Substitutions in a minibinder against NADPH-dependent FMN reductase

The target is NADPH-dependent FMN reductase from Arcanobacterium.

Target sequence: MTKIGIFVGSRRNGSWNQKVADDLTTLLPETFETCQIEIHNLPFYESEWDQPETLPEPVRIARKIAEECDGFIFITPEYNRSIPAVIKNALDILSRPYGSTRFTGKPTLIATATPGAMGGFGANRDLRTVLSFLDAHLIQQPEIHLSFVHQLYDAHGQLNSATQEFLEGAVAKFSTAFAR

Starting binder: GIEGLTDDEYELFQDHLQVAMQNVRLQFPKGPTEAELEDFIEKMRKGFAEHIPNFNDAALARLAYVLRNQ

Predicted structure:
């Protein structure tokens, strides 16, 4: 069973980022399992957690879940032209200790979604840079920058048809990276 | 190029333009009306100007031209 780890960069003011995450999850094959990895409870990365003896429990759990995932989806807003601190911290934690390659070779889809005009351009670019360094198998195209994300949903919480079709195509491409 | 932009700014403009082109399609599945497109262009102008220090009228004209000819 293919297991996909889901990272959402905003929890409280990002009902749209969570909505996008939920929609992407529904577009995955039914044979895929998903797990939203909790990152807002992670302490800031410390190099002492490269040692197992005093590992904070949230760090241990997040590392174990990421190790068990076959691929990842990131959905994030943009804070100060970049990724939220919680996303960067999760990547710092999940990439350590040195030689732990929890992302290596794993298909990874990125979506940025904001109420702003550029759809998280800076965050998308920065996240691709970090994940490329971590040796993830990034889905290179399409790049998903959802501008004015709140306007992509109707009053009943449904995506408009163009956005649904676009995300379906992106998810289909992501899903084929797991094909055997 | 675009008159008044550095080479680096022109490349950044091209990257931002891809985002604008993607999102005009997502925002207006059946194509925008002229009023909708004018409003969209103005919102995009503000977004571009935040990231491109020398964003100018020539760049705006190029952005508008590309979006009108989608």
């Amino acid at each position: 069973m293919t297991k996909i780890g889901i990272f959402v960069g905003s929890r409280r003011n990002g009902s749209w980022n969570q909505k996008v995450a939920d929609d992407l999850t529904t577009l995955l094959p039914e044979t895929f399992e998903t797990c939203q990895i909790e990152i807002h409870n992670l302490p800031f990365y410390e190099s002492e957690w490269d040692q197992p003896e005093t590992l904070p429990e949230p760090v241990r759990i997040a590392r174990k879940i990421a190790e068990e995932c076959d691929g990842f989806i990131f959905i994030t807003p943009e804070y100060n032209r970049s990724i939220p601190a919680v996303i960067k911290n999760a990547l710092d934690i999940l990439s350590r200790p040195y030689g732990s390659t929890r992302f290596t070779g794993k298909p990874t889809l990125i979506a940025t979604a904001t109420p702003g005009a550029m759809g998280g351009f800076g965050a998308n670019r920065d996240l691709r840079t970090v994940l490329s360094f971590l040796d993830a198998h990034l889905i290179q195209q399409p790049e998903i920058h959802l501008s004015f994300v709140h306007q992509l949903y109707d009053a009943h919480g449904q995506l408009n048809s163009a956005t649904q079709e676009f995300l379906e195509g992106a998810v289909a491409k992501f899903s084929t990276a797991f094909a055997r | 190029g675009i008159e008044g932009l550095t080479d680096d700014e022109y490349e950044l403009f091209q990257d931002h333009l891809q985002v604008a082109m993607q999102n005009v399609r997502l925002q207006f599945p059946k194509g925008p009306t002229e009023a909708e497109l004018e409003d969209f262009i103005e919102k995009m102008r503000k977004g571009f100007a935040e990231h491109i220090p020398n964003f100018n009228d020539a760049a705006l004209a190029r952005l508008a031209y590309v979006l009108r000819n989608q």

All structures and outcomes here are computed predictions about the binding interface, not measurements.

Is the mutant with Phe48→Met and Glu50→Tyr better, worse or tied with the starting binder? A predicted tie, so the starting binder remains the reference, the best design so far. Methionine rests against target Met118 as phenylalanine does. Binder position 50 hydrogen-bonds to target Arg81 through its backbone, which may explain why the side chain can change.

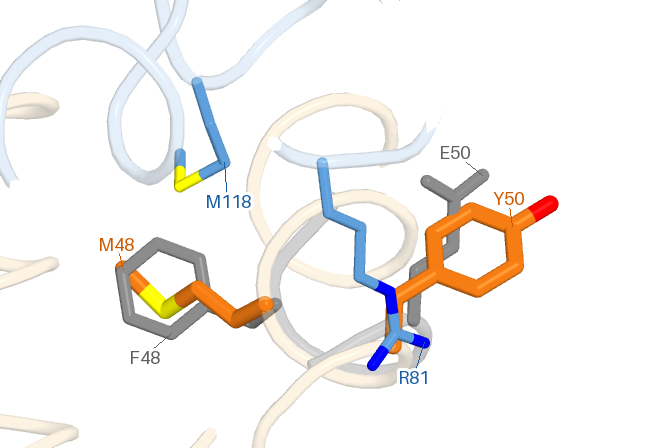
Phe48→Met and Glu50→Tyr beside target Arg81 and Met118, with old side chains gray, new ones orange and target residues blue. In every panel, a dashed line is a polar contact in that particular model; some don't hold up in repeat predictions, and the text doesn't count them.

What is the predicted effect of Leu26→Ala with His51→Leu on binding? Strongly negative. In the reference, binder Leu26 lies against target Thr163 and Phe166, and binder His51 against target Arg81. The mutant cannot be placed reliably on the target. Alanine may leave too little hydrophobic surface, but this pair does not separate the two effects.

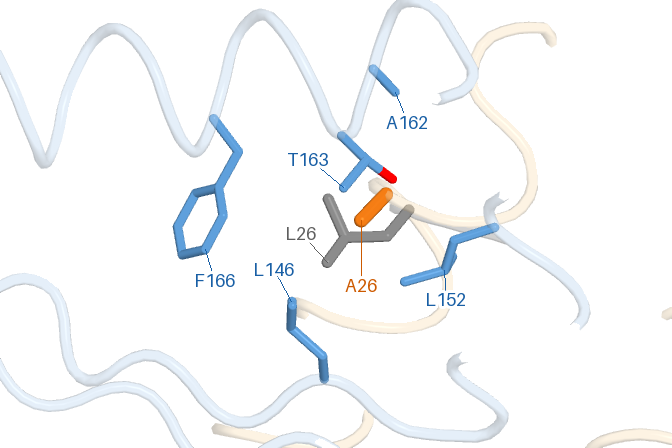
Leu26→Ala, overlaid on the reference pose, near target Leu146, Thr163 and Phe166.

Is Leu26→Ile worth synthesizing for tighter binding? No, it is predicted to bind far worse, and no dependable complex emerges. Isoleucine matches leucine in size and greasiness but branches closer to the backbone, which suggests that shape matters beside target Thr163 and Phe166.

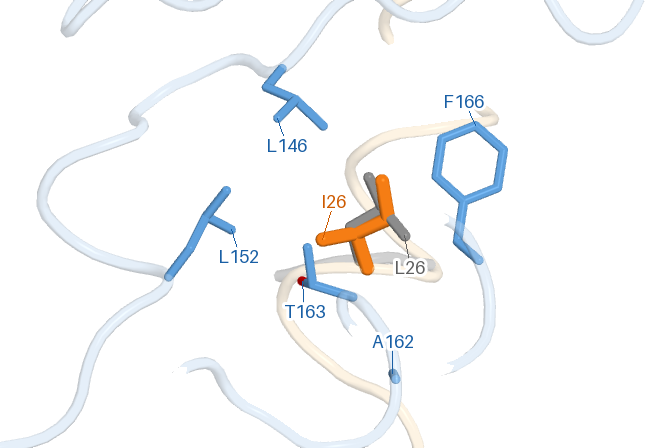
Leu26→Ile among target Leu146, Leu152, Thr163 and Phe166.

Is His51→Arg deleterious? No, it is predicted to be highly advantageous, and this mutant becomes the reference. Histidine leans on target Arg81, whereas the longer, positive arginine forms a salt bridge with target Glu78 and contacts target Phe121. These gains apparently outweigh having a like charge near Arg81.

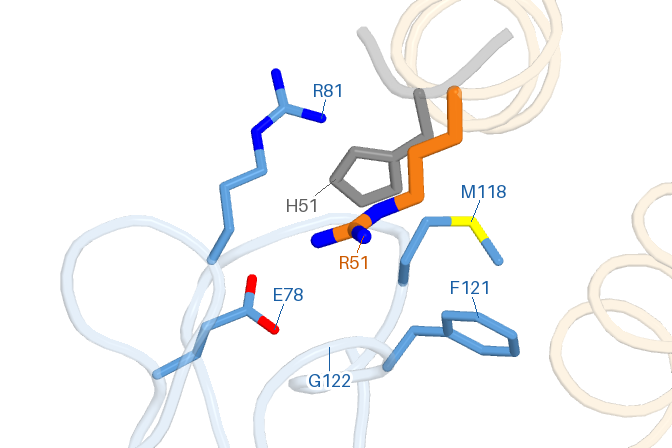
His51→Arg with target Glu78, Arg81 and Phe121.

Is Asn23→Lys with Phe48→Tyr an upgrade? No, a large predicted downgrade, with no trustworthy binding arrangement. Binder Asn23 hydrogen-bonds to the backbone of target His145 and Ser147 and to the Ser147 side chain, a pattern that a long lysine is unlikely to reproduce. Tyrosine also adds a hydroxyl to the ring that meets target Met118, so either substitution could contribute.

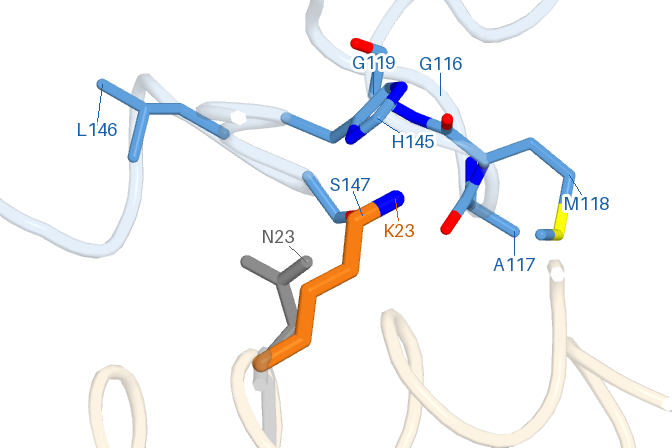
Asn23→Lys, overlaid on the reference pose, near target Met118, His145 and Ser147.

Is Arg51→Leu bad news for binding? Yes, the prediction is worse. Leucine cannot form the salt bridge to target Glu78, loses the contact with target Phe121 and only grazes target Arg81 and Met118. Binder Leu12, Leu26 and Gln27 also lose packing, hinting at a wider shift in the interface.

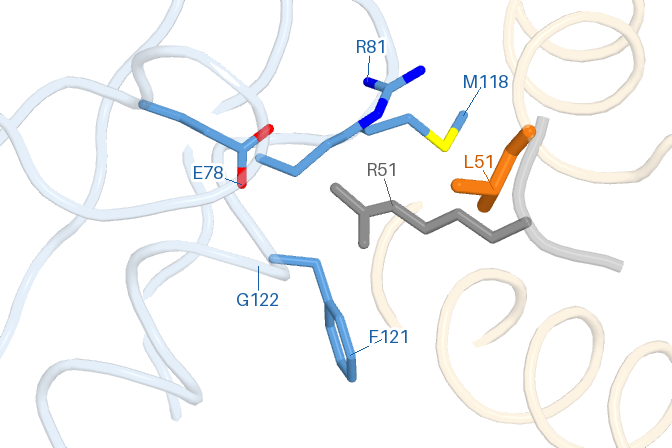
Arg51→Leu with target Glu78, Arg81, Met118 and Phe121.

Does Leu26→Thr come out better, worse or tied? Far worse in the prediction, with the binder's placement uncertain. Threonine is smaller, more polar and less comfortable in a helix, so it probably cannot replace leucine against target Phe166.

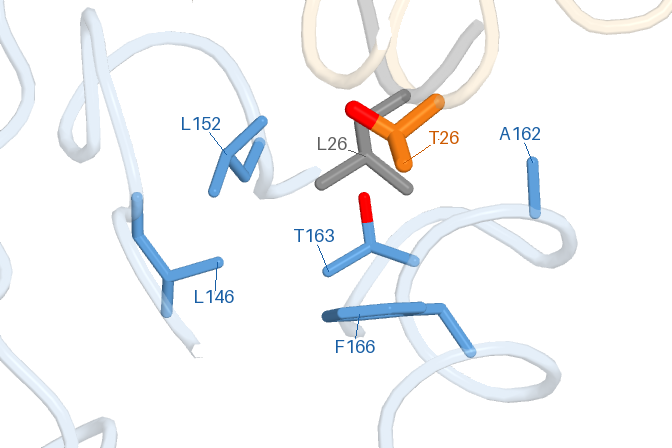
Leu26→Thr among target Leu146, Leu152, Thr163 and Phe166.

What effect is Gln22→Ser expected to have on binding? A strongly negative one. Glutamine hydrogen-bonds to the backbone of target Glu143 and His145 while lying against target Phe166. Serine makes neither bond and only brushes the ring, apparently too short to span the gap.

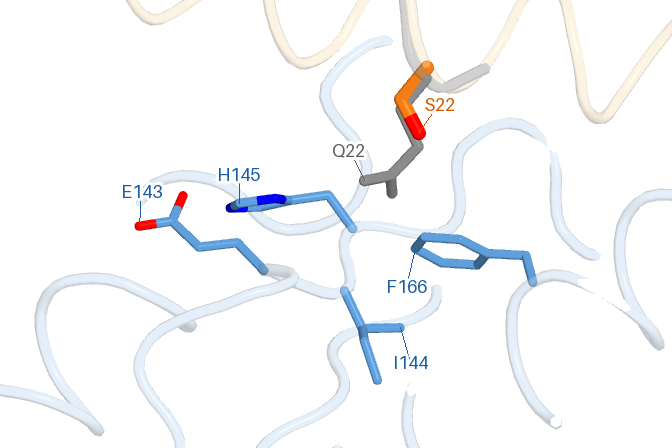
Gln22→Ser beside target Glu143, Ile144, His145 and Phe166.

Is the mutant with Arg25→Glu and Gln27→His worth making for tighter binding? Yes, likely so: it is predicted to bind better and becomes the reference. Binder His27 keeps the hydrogen bond to the target Ser147 backbone and loses the one to target Phe148, but its packing extends from Phe148 to target Gln151 and Leu152. Binder Pro29 and Met44 give up contacts with target Asn160 and Phe148, respectively. Binder position 25 hardly reaches target Ala162 in either form, so the histidine ring is the likelier contributor, though neither substitution is tested alone.

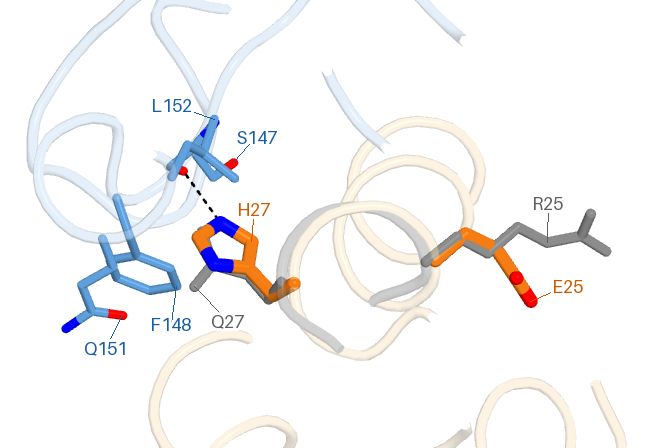
Gln27→His and Arg25→Glu with target Ser147, Phe148, Gln151 and Leu152.

Does Phe40→Met harm binding? Yes, it is predicted to be severely deleterious, and the mutant has no reliable docked position. Binder Phe40 sits against target Phe148, and a flexible methionine may be a poor replacement in that pairing of aromatic rings.

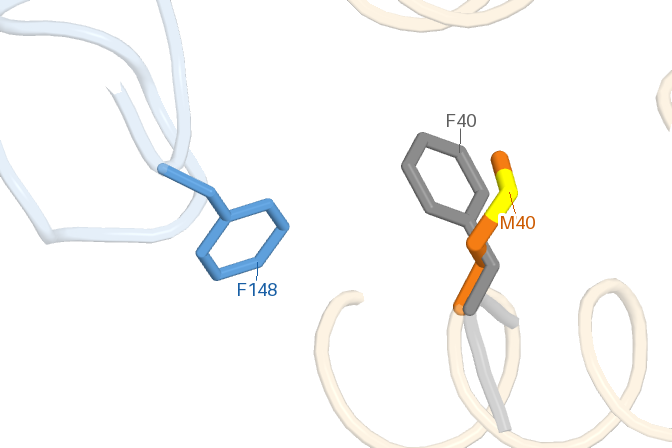
Phe40→Met, overlaid on the reference pose, beside target Phe148.

Is Val19→Leu an upgrade? No, a predicted downgrade. Leucine keeps valine's contacts with target Met118 and His145 and adds target Phe121, while binder Arg51 gains a contact with Met118. The contacts do not explain the loss, but they show that touching more of the target need not help.

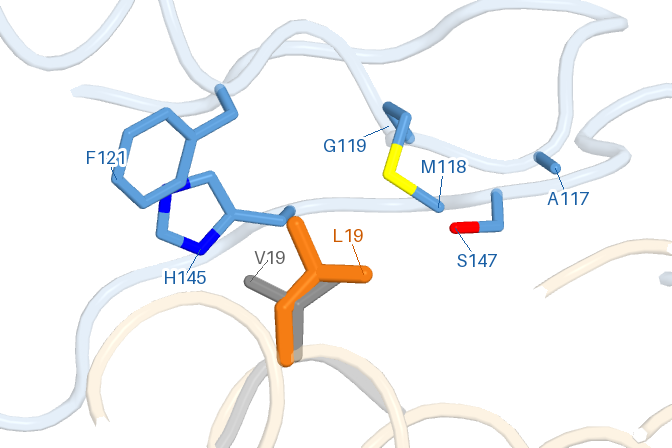
Val19→Leu near target Met118, Phe121 and His145.

Would Glu50→Leu with Arg51→Tyr be bad news? Yes, binding is predicted to weaken. The backbone hydrogen bond from binder position 50 to target Arg81 survives, and tyrosine rests against that same arginine, but binder Met44 loses target Met118. In the current reference, Arg51 lies near Arg81 and no longer shows the bridge to target Glu78, so losing that bridge is not an evident explanation.

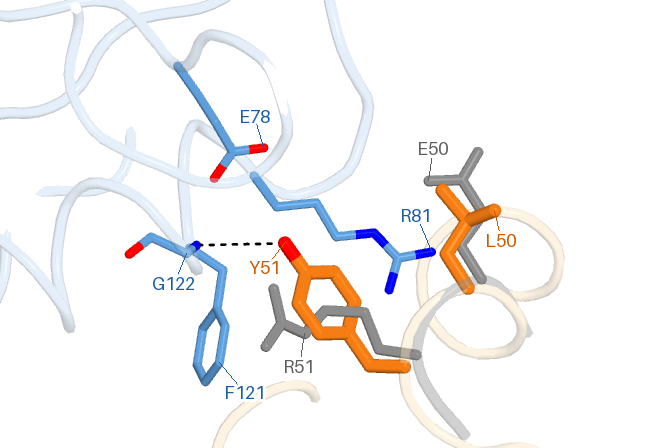
Glu50→Leu and Arg51→Tyr with target Glu78, Arg81 and Phe121.

Better, worse or a tie for Glu25→Asp with Phe40→Lys? Far worse, as computed, and the bound arrangement is unresolved. Binder Glu25 only skims target Ala162, whereas lysine replaces the ring facing target Phe148 with a charged chain. Given the methionine result, losing Phe40 is the more plausible cause, although it is not isolated here.

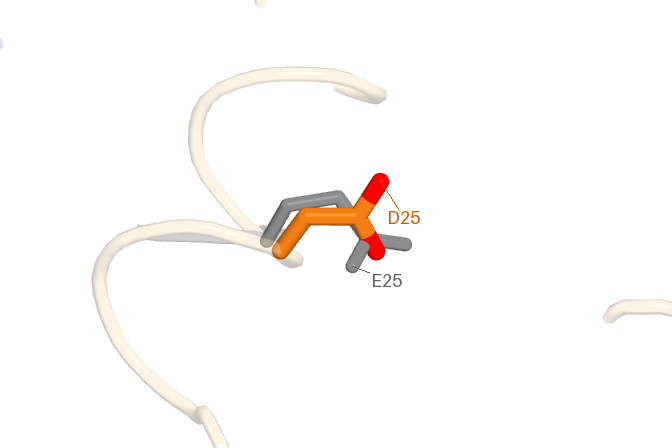
Glu25→Asp, overlaid on the reference pose, with no target residue close enough to draw.

What is the effect of Arg51→Glu on predicted binding? Strongly negative. Glutamate replaces the like-charge pairing with a salt bridge to target Arg81, which looks favorable, while binder Met44 loses target Met118. These contacts do not account for so large a drop. Repulsion from target Glu78 is one possibility.

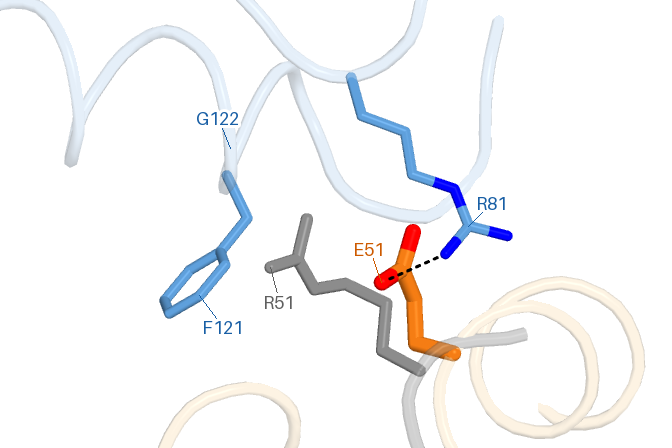
Arg51→Glu beside target Arg81, Phe121 and Gly122.

Is Met44→Ile worth synthesizing? Probably not; predicted binding is about unchanged, and the reference keeps methionine. Isoleucine holds on to target Ala117 and trades target Met118 for Phe148. Binder Arg51 gains packing while binder Leu12 and Val19 lose some, so the changes may roughly cancel.

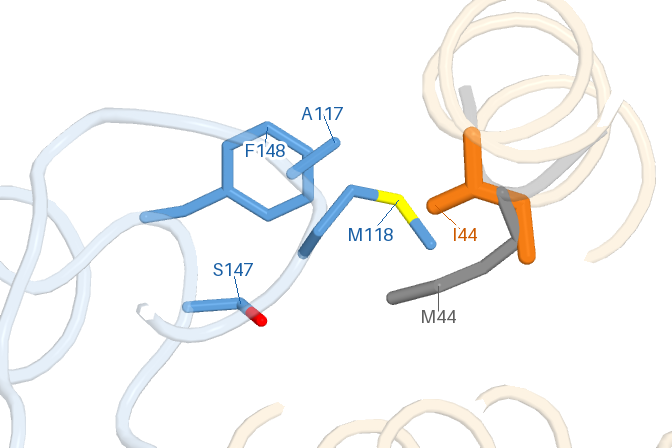
Met44→Ile with target Ala117, Met118 and Phe148.

Is Asp15→Gly deleterious? No, it is predicted to be advantageous, and this mutant becomes the reference. Aspartate contacts target Phe121 and forms a salt bridge with target Arg125. Glycine loses the bridge and scarcely meets the ring, and binder Met44 loses target Met118, so the contacts do not explain the gain. Perhaps holding a carboxylate against a hydrophobic ring costs more than the bridge repays.

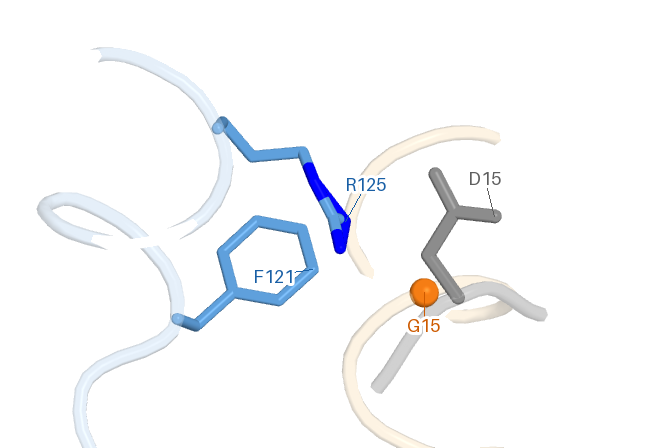
Asp15→Gly beside target Phe121 and Arg125.

The best design overall carries Asp15→Gly, Arg25→Glu, Gln27→His and His51→Arg. It is predicted to bind far better than the starting binder, with a confidently modelled interface.

Final binder: GIEGLTDDEYELFQGHLQVAMQNVELHFPKGPTEAELEDFIEKMRKGFAERIPNFNDAALARLAYVLRNQ

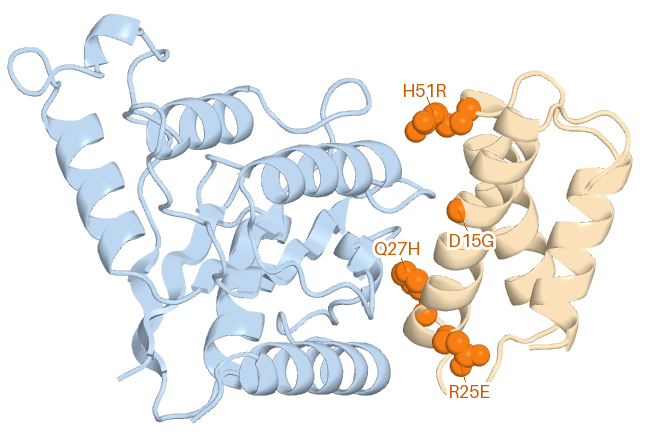
The whole final complex, with the target pale blue, the binder pale orange and side chains that differ from the start as orange spheres.

What does this target want from a binder? On the binder's first helix, the predictions favor the amides Gln22 and Asn23 for hydrogen bonds to the target backbone at Glu143, His145 and Ser147. They favor Leu26 against target Phe166, and His27, introduced together with Glu25, against target Phe148, Gln151 and Leu152. Binder Leu12, His16 and Val19 cover the patch around target Met118 and Phe121, with glycine preferred to aspartate at binder position 15. On the second helix, they favor aromatic Phe40 against target Phe148 and a long, positive Arg51 near target Glu78 and Arg81, although its salt bridge does not persist.

Binder positions 44, 48 and 50 tolerate some change. The predictions argue against shortening Gln22, enlarging Val19 to leucine, putting a small or beta-branched residue at 26, removing the ring at 40, or making 51 neutral or acidic. Lysine at 23 is also suspect, though it is tested only in a pair.